The target is thiamine diphosphokinase: MLHPNIVSSASAICLVGGAALRRTAFATVAPYVGGFVGVDSGADHLLAGGITPLAVIGDLDSVSPQARAAFADRLWQIPEQETTDFEKALTRVTAPFVIALGFTGGRMDHALSVLNVMARRPDRGVFLVDGDDVSYLAPQGDSVVDLPAGTRVSLMPLGDVRASVAGVAWPFTDWALHPVGRNSASNMATGGPVRVSAQGPLLVTLPQSCLAAALTGGLRAG

The starting design is an 83-residue minibinder: SFEKLNKFERALVLFKEFIDVLENFKGTELEKFRALDRIFNEIIKTADEDEPLPEEDDKQDDKIVNSAAKLFTEWLKEYEKNQ

Predicted structure:
Amino acid sequence: MLHPNIVSSASAICLVGGAALRRTAFATVAPYVGGFVGVDSGADHLLAGGITPLAVIGDLDSVSPQARAAFADRLWQIPEQETTDFEKALTRVTAPFVIALGFTGGRMDHALSVLNVMARRPDRGVFLVDGDDVSYLAPQGDSVVDLPAGTRVSLMPLGDVRASVAGVAWPFTDWALHPVGRNSASNMATGGPVRVSAQGPLLVTLPQSCLAAALTGGLRAG
Amino acid sequence: SFEKLNKFERALVLFKEFIDVLENFKGTELEKFRALDRIFNEIIKTADEDEPLPEEDDKQDDKIVNSAAKLFTEWLKEYEKNQ
Repeated sequence: MLHPNIVSSASAICLVGGAALRRTAFATVAPYVGGFVGVDSGADHLLAGGITPLAVIGDLDSVSPQARAAFADRLWQIPEQETTDFEKALTRVTAPFVIALGFTGGRMDHALSVLNVMARRPDRGVFLVDGDDVSYLAPQGDSVVDLPAGTRVSLMPLGDVRASVAGVAWPFTDWALHPVGRNSASNMATGGPVRVSAQGPLLVTLPQSCLAAALTGGLRAG
Repeated sequence: SFEKLNKFERALVLFKEFIDVLENFKGTELEKFRALDRIFNEIIKTADEDEPLPEEDDKQDDKIVNSAAKLFTEWLKEYEKNQ
């Protein structure tokens, strides 16, 4: 089912949800995005941060009166009840990639729902930035992320995955991974290129300080 | 004995290093990006520490973070144009 685009951007877009944000959250992502979209109560974070979003998308039932007034000309209430506000926003934004803030800092069921949407839409280039982490789906096929020695690397399957990884303390070749099976949750870079080969939805999680490296390695190579 | 710097003072040292790289770095643009990125992330990490500060220093810490983000954003826009 096609949805009308609310935002179309040649630059990456940051989606802002309502979960707690670090004081530095907006500064961390600002170099990499051309604009912000509030997702439901995420509009309140944008108001508090002095940022005017391109749009505010969602059910809008938890947006404060102050944010409603400040952003009145860019509210997009989406009444259907089949999808989450994250998915409502993600499917109505066209951009080269998306950074998501404020979606996993609270309830576990909300975090799992976001991961579900990411896994169902692997071509969207979603980079989830919350807490101390950046998470993204490994590109299908081969990809490389350049990491300092000692950098933690988590490789978690979100479905049926076959994967190989090199440049880490615990490398493997052609493993079958599954959410209820094998994973590589606690790996570590040995310094230099970390090479990942993946078929299926493989979630890579790195320290947030590696956001630039994640963007290089997580976007489709030519 | 050596005096311990608080997190605001450490952020100032990092910001000075960031400016020095912006103005004086001698190397490839990719090497310059990597240096700026490393220092920027150290500024972010320092600002996120739980160390308490006097109120005025806490506000100045936020100004450092926002200034670094603005300068890095401006530099990256020019870097991307030249790729």

The site on the target comprises T24, A27, T28, P31, Y32 and A212 in helices, and R22, R23, Q208 and S209 in loops. Nothing here is measured: every structure and outcome is a prediction.

On binder helix 2, F33 rests against target A212, F40 against P31 and I44 against T24. Binder N41 hydrogen-bonds to the backbone of target S209, and binder D48 engages R22 and T24. On binder helix 3, D58, D61 and D62 form salt bridges with target R23, A69 meets target A27, and F72, T73 and L76 gather around target P31. Binder K7, on helix 1, puts a like charge near R23.

Each mutant is made from, and compared with, the best design so far, called the reference.

## Mutant 1: D48->N

The interface after D48->N is plausibly more stable. On binder helix 2, D48 forms a salt bridge with target R22 and both touches and hydrogen-bonds to T24. Asparagine is similar in size but neutral: it gives up the salt bridge, lies against R22 and keeps both interactions with T24. Elsewhere, binder F40 gains contact with target T28, and binder V65 with T24.

The charge therefore seems dispensable, and the gain may reflect packing in this particular background. The mutant becomes the reference.

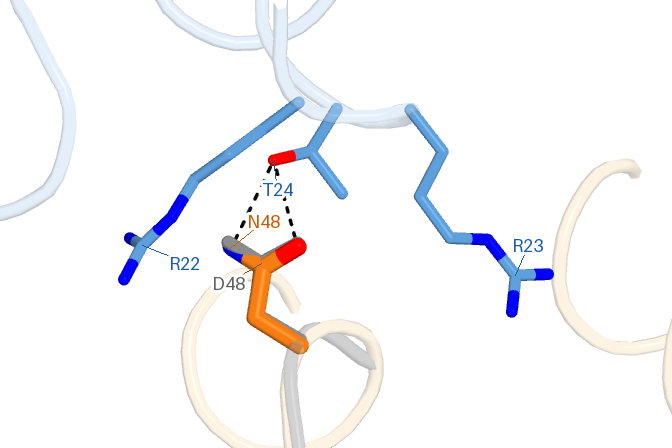
D48->N beside target R22, R23 and T24, with the old side chain gray, the new one orange and target residues blue. The close-ups each come from a single predicted structure, whose polar contacts are dashed; the discussion ignores those that don't recur across predictions.

## Mutant 2: T73->G

Once T73->G is made, the predicted interaction with the target is strengthened. T73, on binder helix 3, sits against target P31, which glycine only grazes. Binder A69, a turn away, now reaches P31, while binder V65 loses its contact with target T24.

Glycine usually costs a helix some stability, but removing the branched threonine may let this helix settle more comfortably against the proline ring. G73 is carried forward.

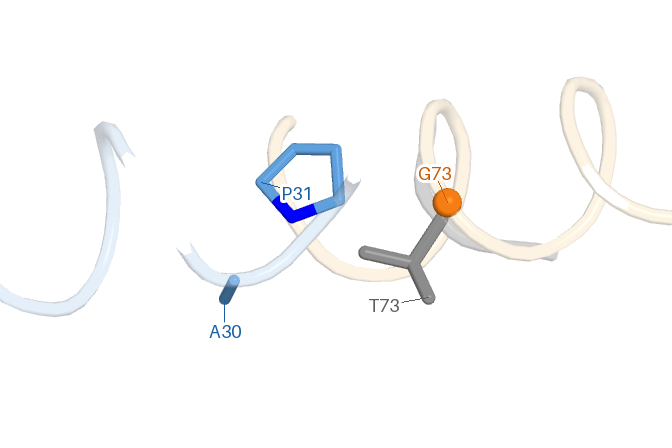
T73->G with target A30 and P31.

## Mutant 3: A47->Q

When A47->Q is applied, contact with the target should weaken sharply. In the reference, A47 on binder helix 2 makes a backbone hydrogen bond to target R23. The mutant cannot be placed reliably on the target, so its contacts are unknown.

Glutamine has the same backbone groups as alanine, which suggests that the trouble lies in accommodating its longer side chain. A47 stays.

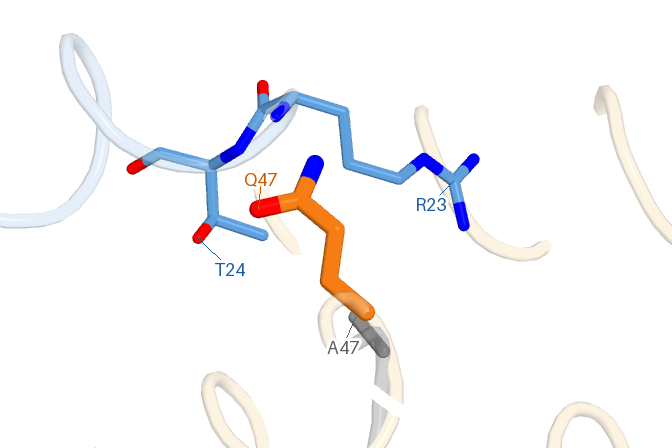
A47->Q laid onto the reference pose, with target R23 and T24.

## Mutant 4: A69->Q

In the computational screen, A69->Q is predicted to weaken binding greatly. The methyl group of A69, on binder helix 3, fits against target A27 and P31. With glutamine there, no trustworthy bound arrangement emerges.

A close, nonpolar contact probably offers neither room for a long side chain nor partners for its amide. The reference keeps A69.

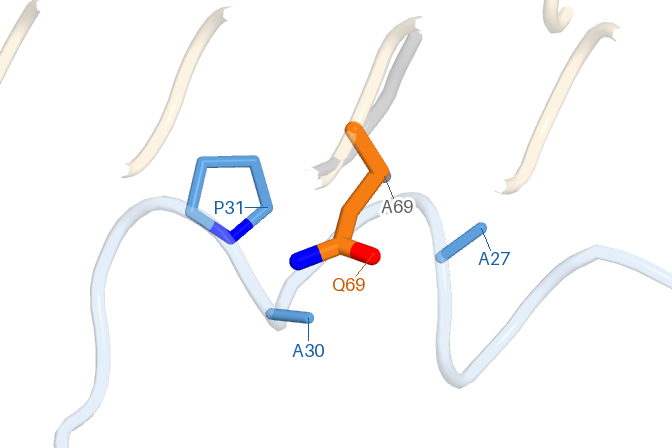
A69->Q with target A27, A30 and P31.

## Mutant 5: F33->L

The interface after F33->L is plausibly far less stable. F33, on binder helix 2, lies against target A212, whereas the leucine mutant has no well-defined position on the target.

Both residues are hydrophobic, so that property alone appears insufficient. The reach and flat face of the ring may be needed to cover such a small partner. F33 is retained.

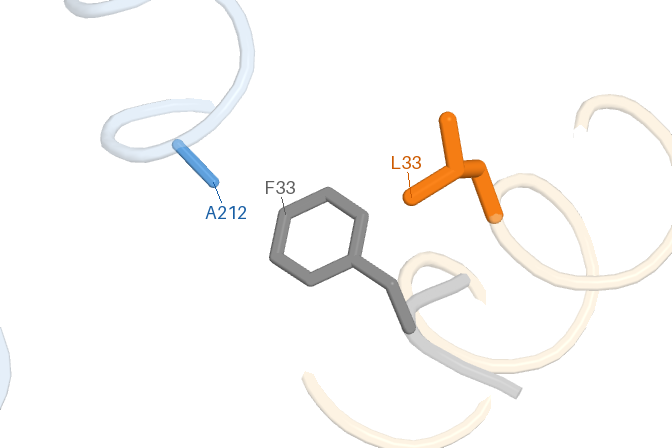
F33->L laid onto the reference pose, with target A212.

## Mutant 6: I44->L and F72->Y

Once I44->L and F72->Y are made, the modelled interaction is strengthened. On binder helix 2, I44 touches target T24, while leucine, which branches farther from the backbone, reaches both T24 and T28. On helix 3, tyrosine meets target P31 just as phenylalanine does. Binder D61 loses its salt bridge with target R23.

The broader packing of leucine is an attractive explanation, but this mutant alone cannot separate the two changes. Both enter the reference.

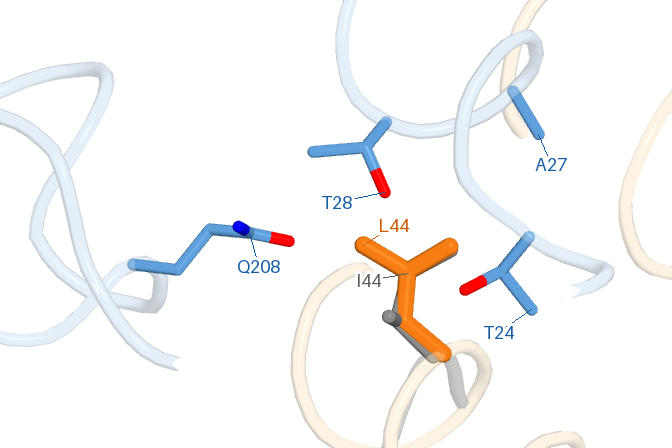
I44->L with target T24, A27, T28 and Q208.

## Mutant 7: V13->I

When V13->I is applied, contact with the target should persist essentially unchanged. Position 13 is on binder helix 1, and neither side chain makes lasting contact with the target. An extra methylene group away from the interface presumably has little to act on. The reference keeps V13.

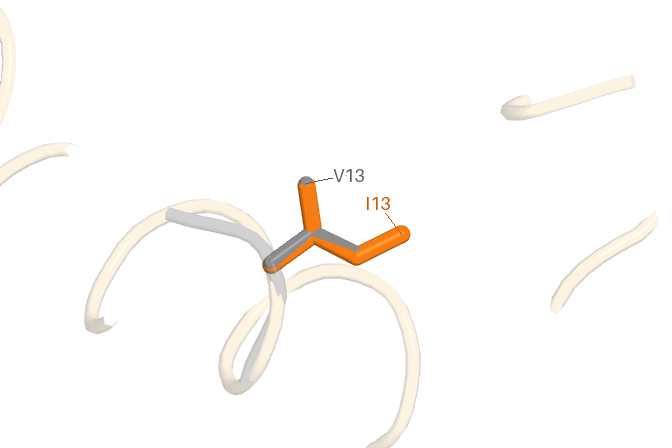
V13->I, with no target residue near enough to be drawn.

## Mutant 8: F33->Y and A69->E

Together, F33->Y and A69->E are predicted to weaken binding greatly. In the reference, binder F33 covers target A212, and binder A69 meets target A27 and P31. The double mutant yields no dependable model of the complex.

Both changes bring polar groups to nonpolar contacts. Glutamate at 69 is suspect because the similarly sized glutamine fares so poorly there, but the tyrosine hydroxyl could also contribute. Neither change is kept.

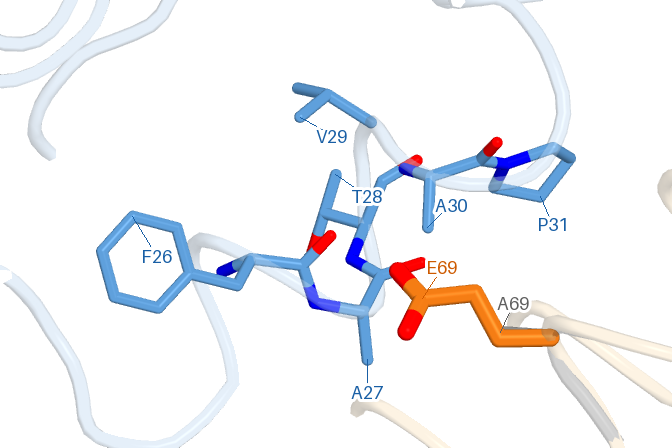
A69->E laid onto the reference pose, with target residues F26 through P31.

## Mutant 9: L76->M

The interface after L76->M is plausibly less stable. L76, on binder helix 3, touches both target P31 and Y32, while methionine keeps only Y32.

The compact, branched leucine may fill this spot better than a flexible, unbranched chain, which also loses more freedom when held in place. L76 remains.

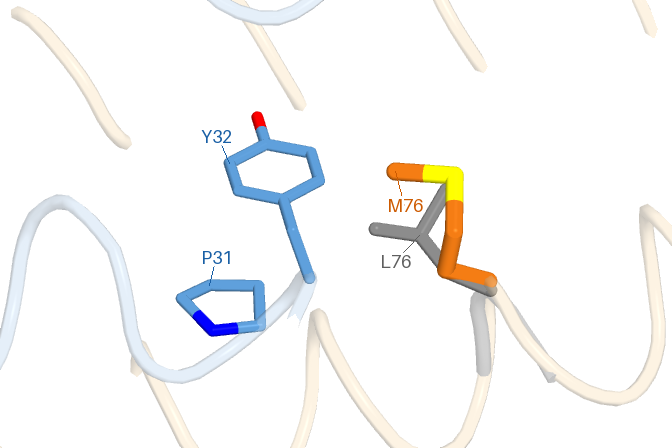
L76->M with target P31 and Y32.

## Mutant 10: D61->L

Once D61->L is made, the computed interaction is strengthened. D61, on binder helix 3, has already lost its salt bridge and only brushes target R23, and leucine does no more. The difference appears at binder D58, which gains a backbone hydrogen bond to R23.

The direct contacts of position 61 do not explain the gain. Leucine favors helices and removes a charge from a crowded acidic stretch, so it may help position D58. This mutant becomes the reference.

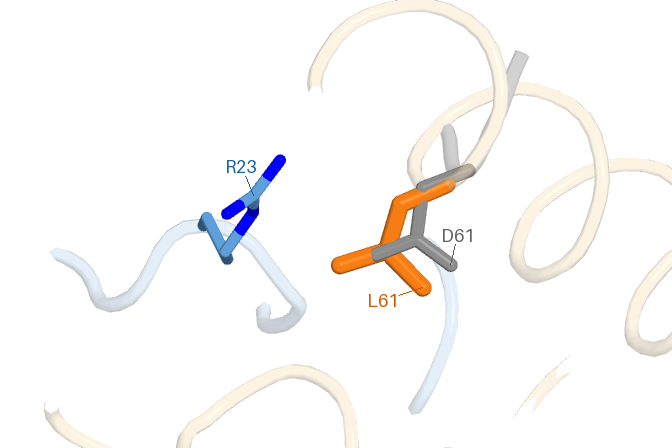
D61->L with target R23.

## Mutant 11: N48->D and Y72->F

When N48->D and Y72->F are applied, binding is expected to stay about the same. Binder D48 recovers the salt bridge with target R22, while keeping the packing against R22 and T24 and the hydrogen bond to T24. Binder F72 rests on target P31, as Y72 does.

Either both changes matter little or their effects cancel. The reference keeps N48 and Y72.

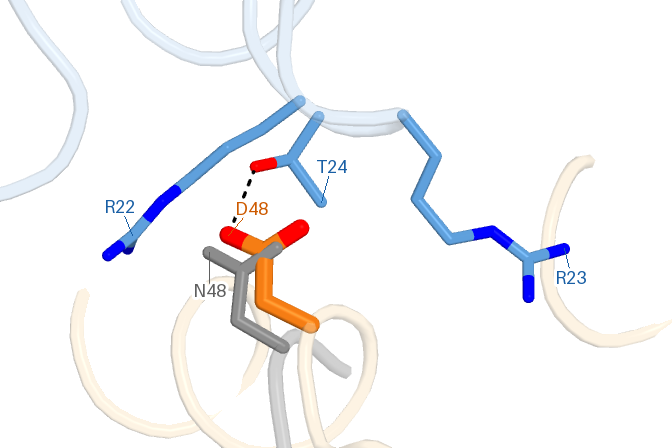
N48->D with target R22, R23 and T24.

## Mutant 12: Y72->F

On its own, Y72->F is predicted to leave binding about unchanged. Either ring at binder position 72 lies against target P31, a common pairing of aromatic side chains with proline.

The hydroxyl seems to add little, which points to I44->L as the likelier source of the gain in mutant 6. Y72 stays.

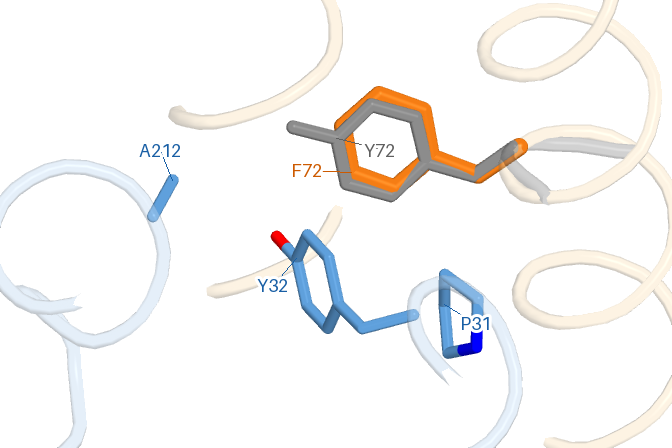
Y72->F with target P31, Y32 and A212.

## Mutant 13: D58->E

The interface after D58->E is plausibly as stable as before. Both acids, on binder helix 3, make a salt bridge and a backbone hydrogen bond with target R23. The long, flexible arginine can probably adjust to the extra methylene group. D58 is retained.

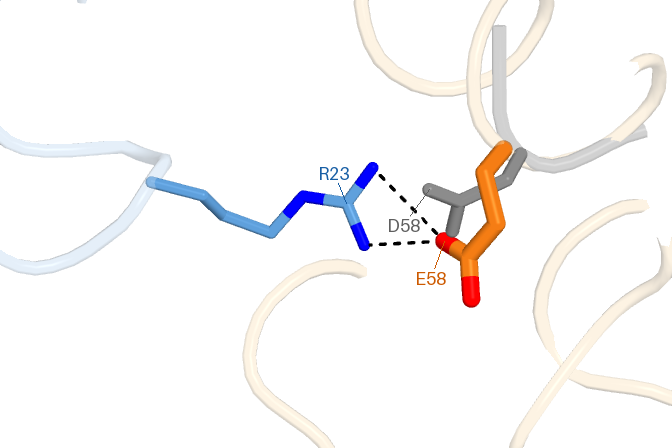
D58->E with target R23.

## Mutant 14: N48->D

Once N48->D is made alone, the predicted interaction is preserved much as in the reference. Both binder residues touch target R22 and T24 and hydrogen-bond to T24, and aspartate adds the salt bridge with R22.

An ion pair must repay the cost of stripping water from its charges, which may explain why this one brings no net benefit. The advantage of asparagine in mutant 1 does not recur, so it seems to depend on the surrounding sequence. N48 remains.

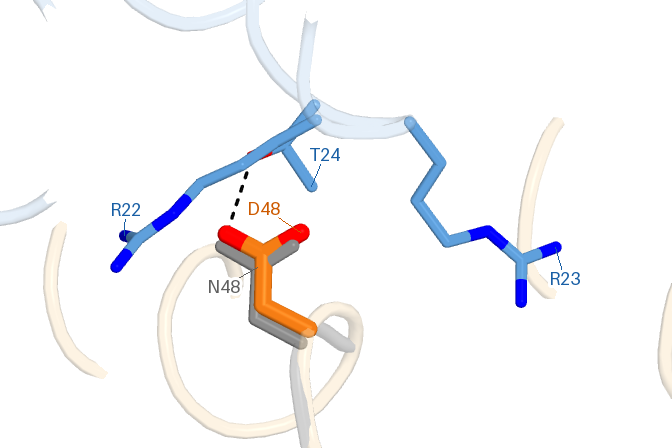
N48->D beside target R22, R23 and T24.

## Mutant 15: D37->N and N48->D

When D37->N and N48->D are applied, contact with the target should remain about as strong. On binder helix 2, D37 only skims target Y32, S209 and A212, whereas N37 hydrogen-bonds to Y32. Binder D48 again adds the salt bridge with target R22 to the existing contacts.

These new polar interactions may merely replace comparable ones with water. Neither change is carried forward.

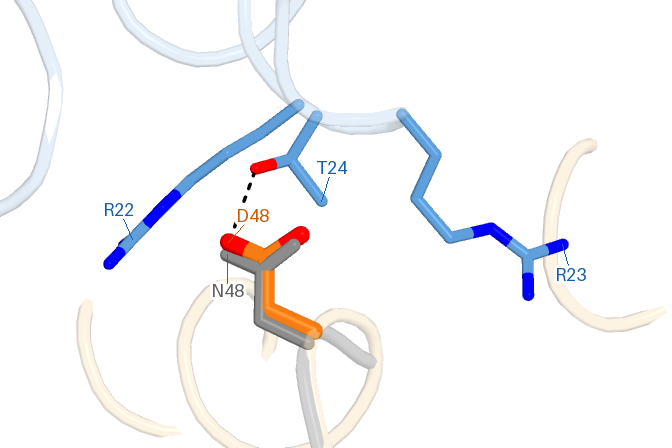
N48->D, one of the two changes, with target R22, R23 and T24.

## The best design and what the target favors

The best design is mutant 10, which carries I44->L, D48->N, D61->L, F72->Y and T73->G. It is predicted to bind far better than the start, and its interface is modelled with confidence.

Its sequence is: SFEKLNKFERALVLFKEFIDVLENFKGTELEKFRALDRIFNEILKTANEDEPLPEEDDKQLDKIVNSAAKLYGEWLKEYEKNQ

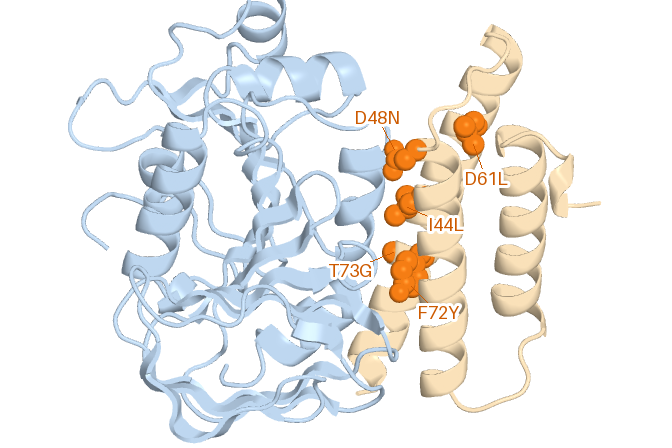
The final complex, with the target pale blue, the binder pale orange and side chains that differ from the start as orange spheres.

The predictions favor a closely fitted, largely nonpolar face on binder helices 2 and 3. It places phenylalanine at 33 against target A212, leucine at 44 across T24 and T28, and leucine at 76 against Y32. Around target P31, the binder offers F40, either phenylalanine or tyrosine at 72, and small residues nearby: alanine at 69 and glycine at 73.

Among the polar contacts, the favored design keeps acids at binder 58 and 62 for target R23, with either length accepted at 58, and prefers leucine to aspartate at 61. Asparagine or aspartate at 48 supplies the hydrogen bond to target T24, and binder N41 supplies one to the S209 backbone. Binder F40, N41 and D62 are never varied, so their roles rest on modelled contacts alone.

The predictions disfavor long polar side chains in place of binder A47 or A69, leucine at 33 and methionine at 76. On this site, they appear to reward close fit more than an added salt bridge or side-chain hydrogen bond.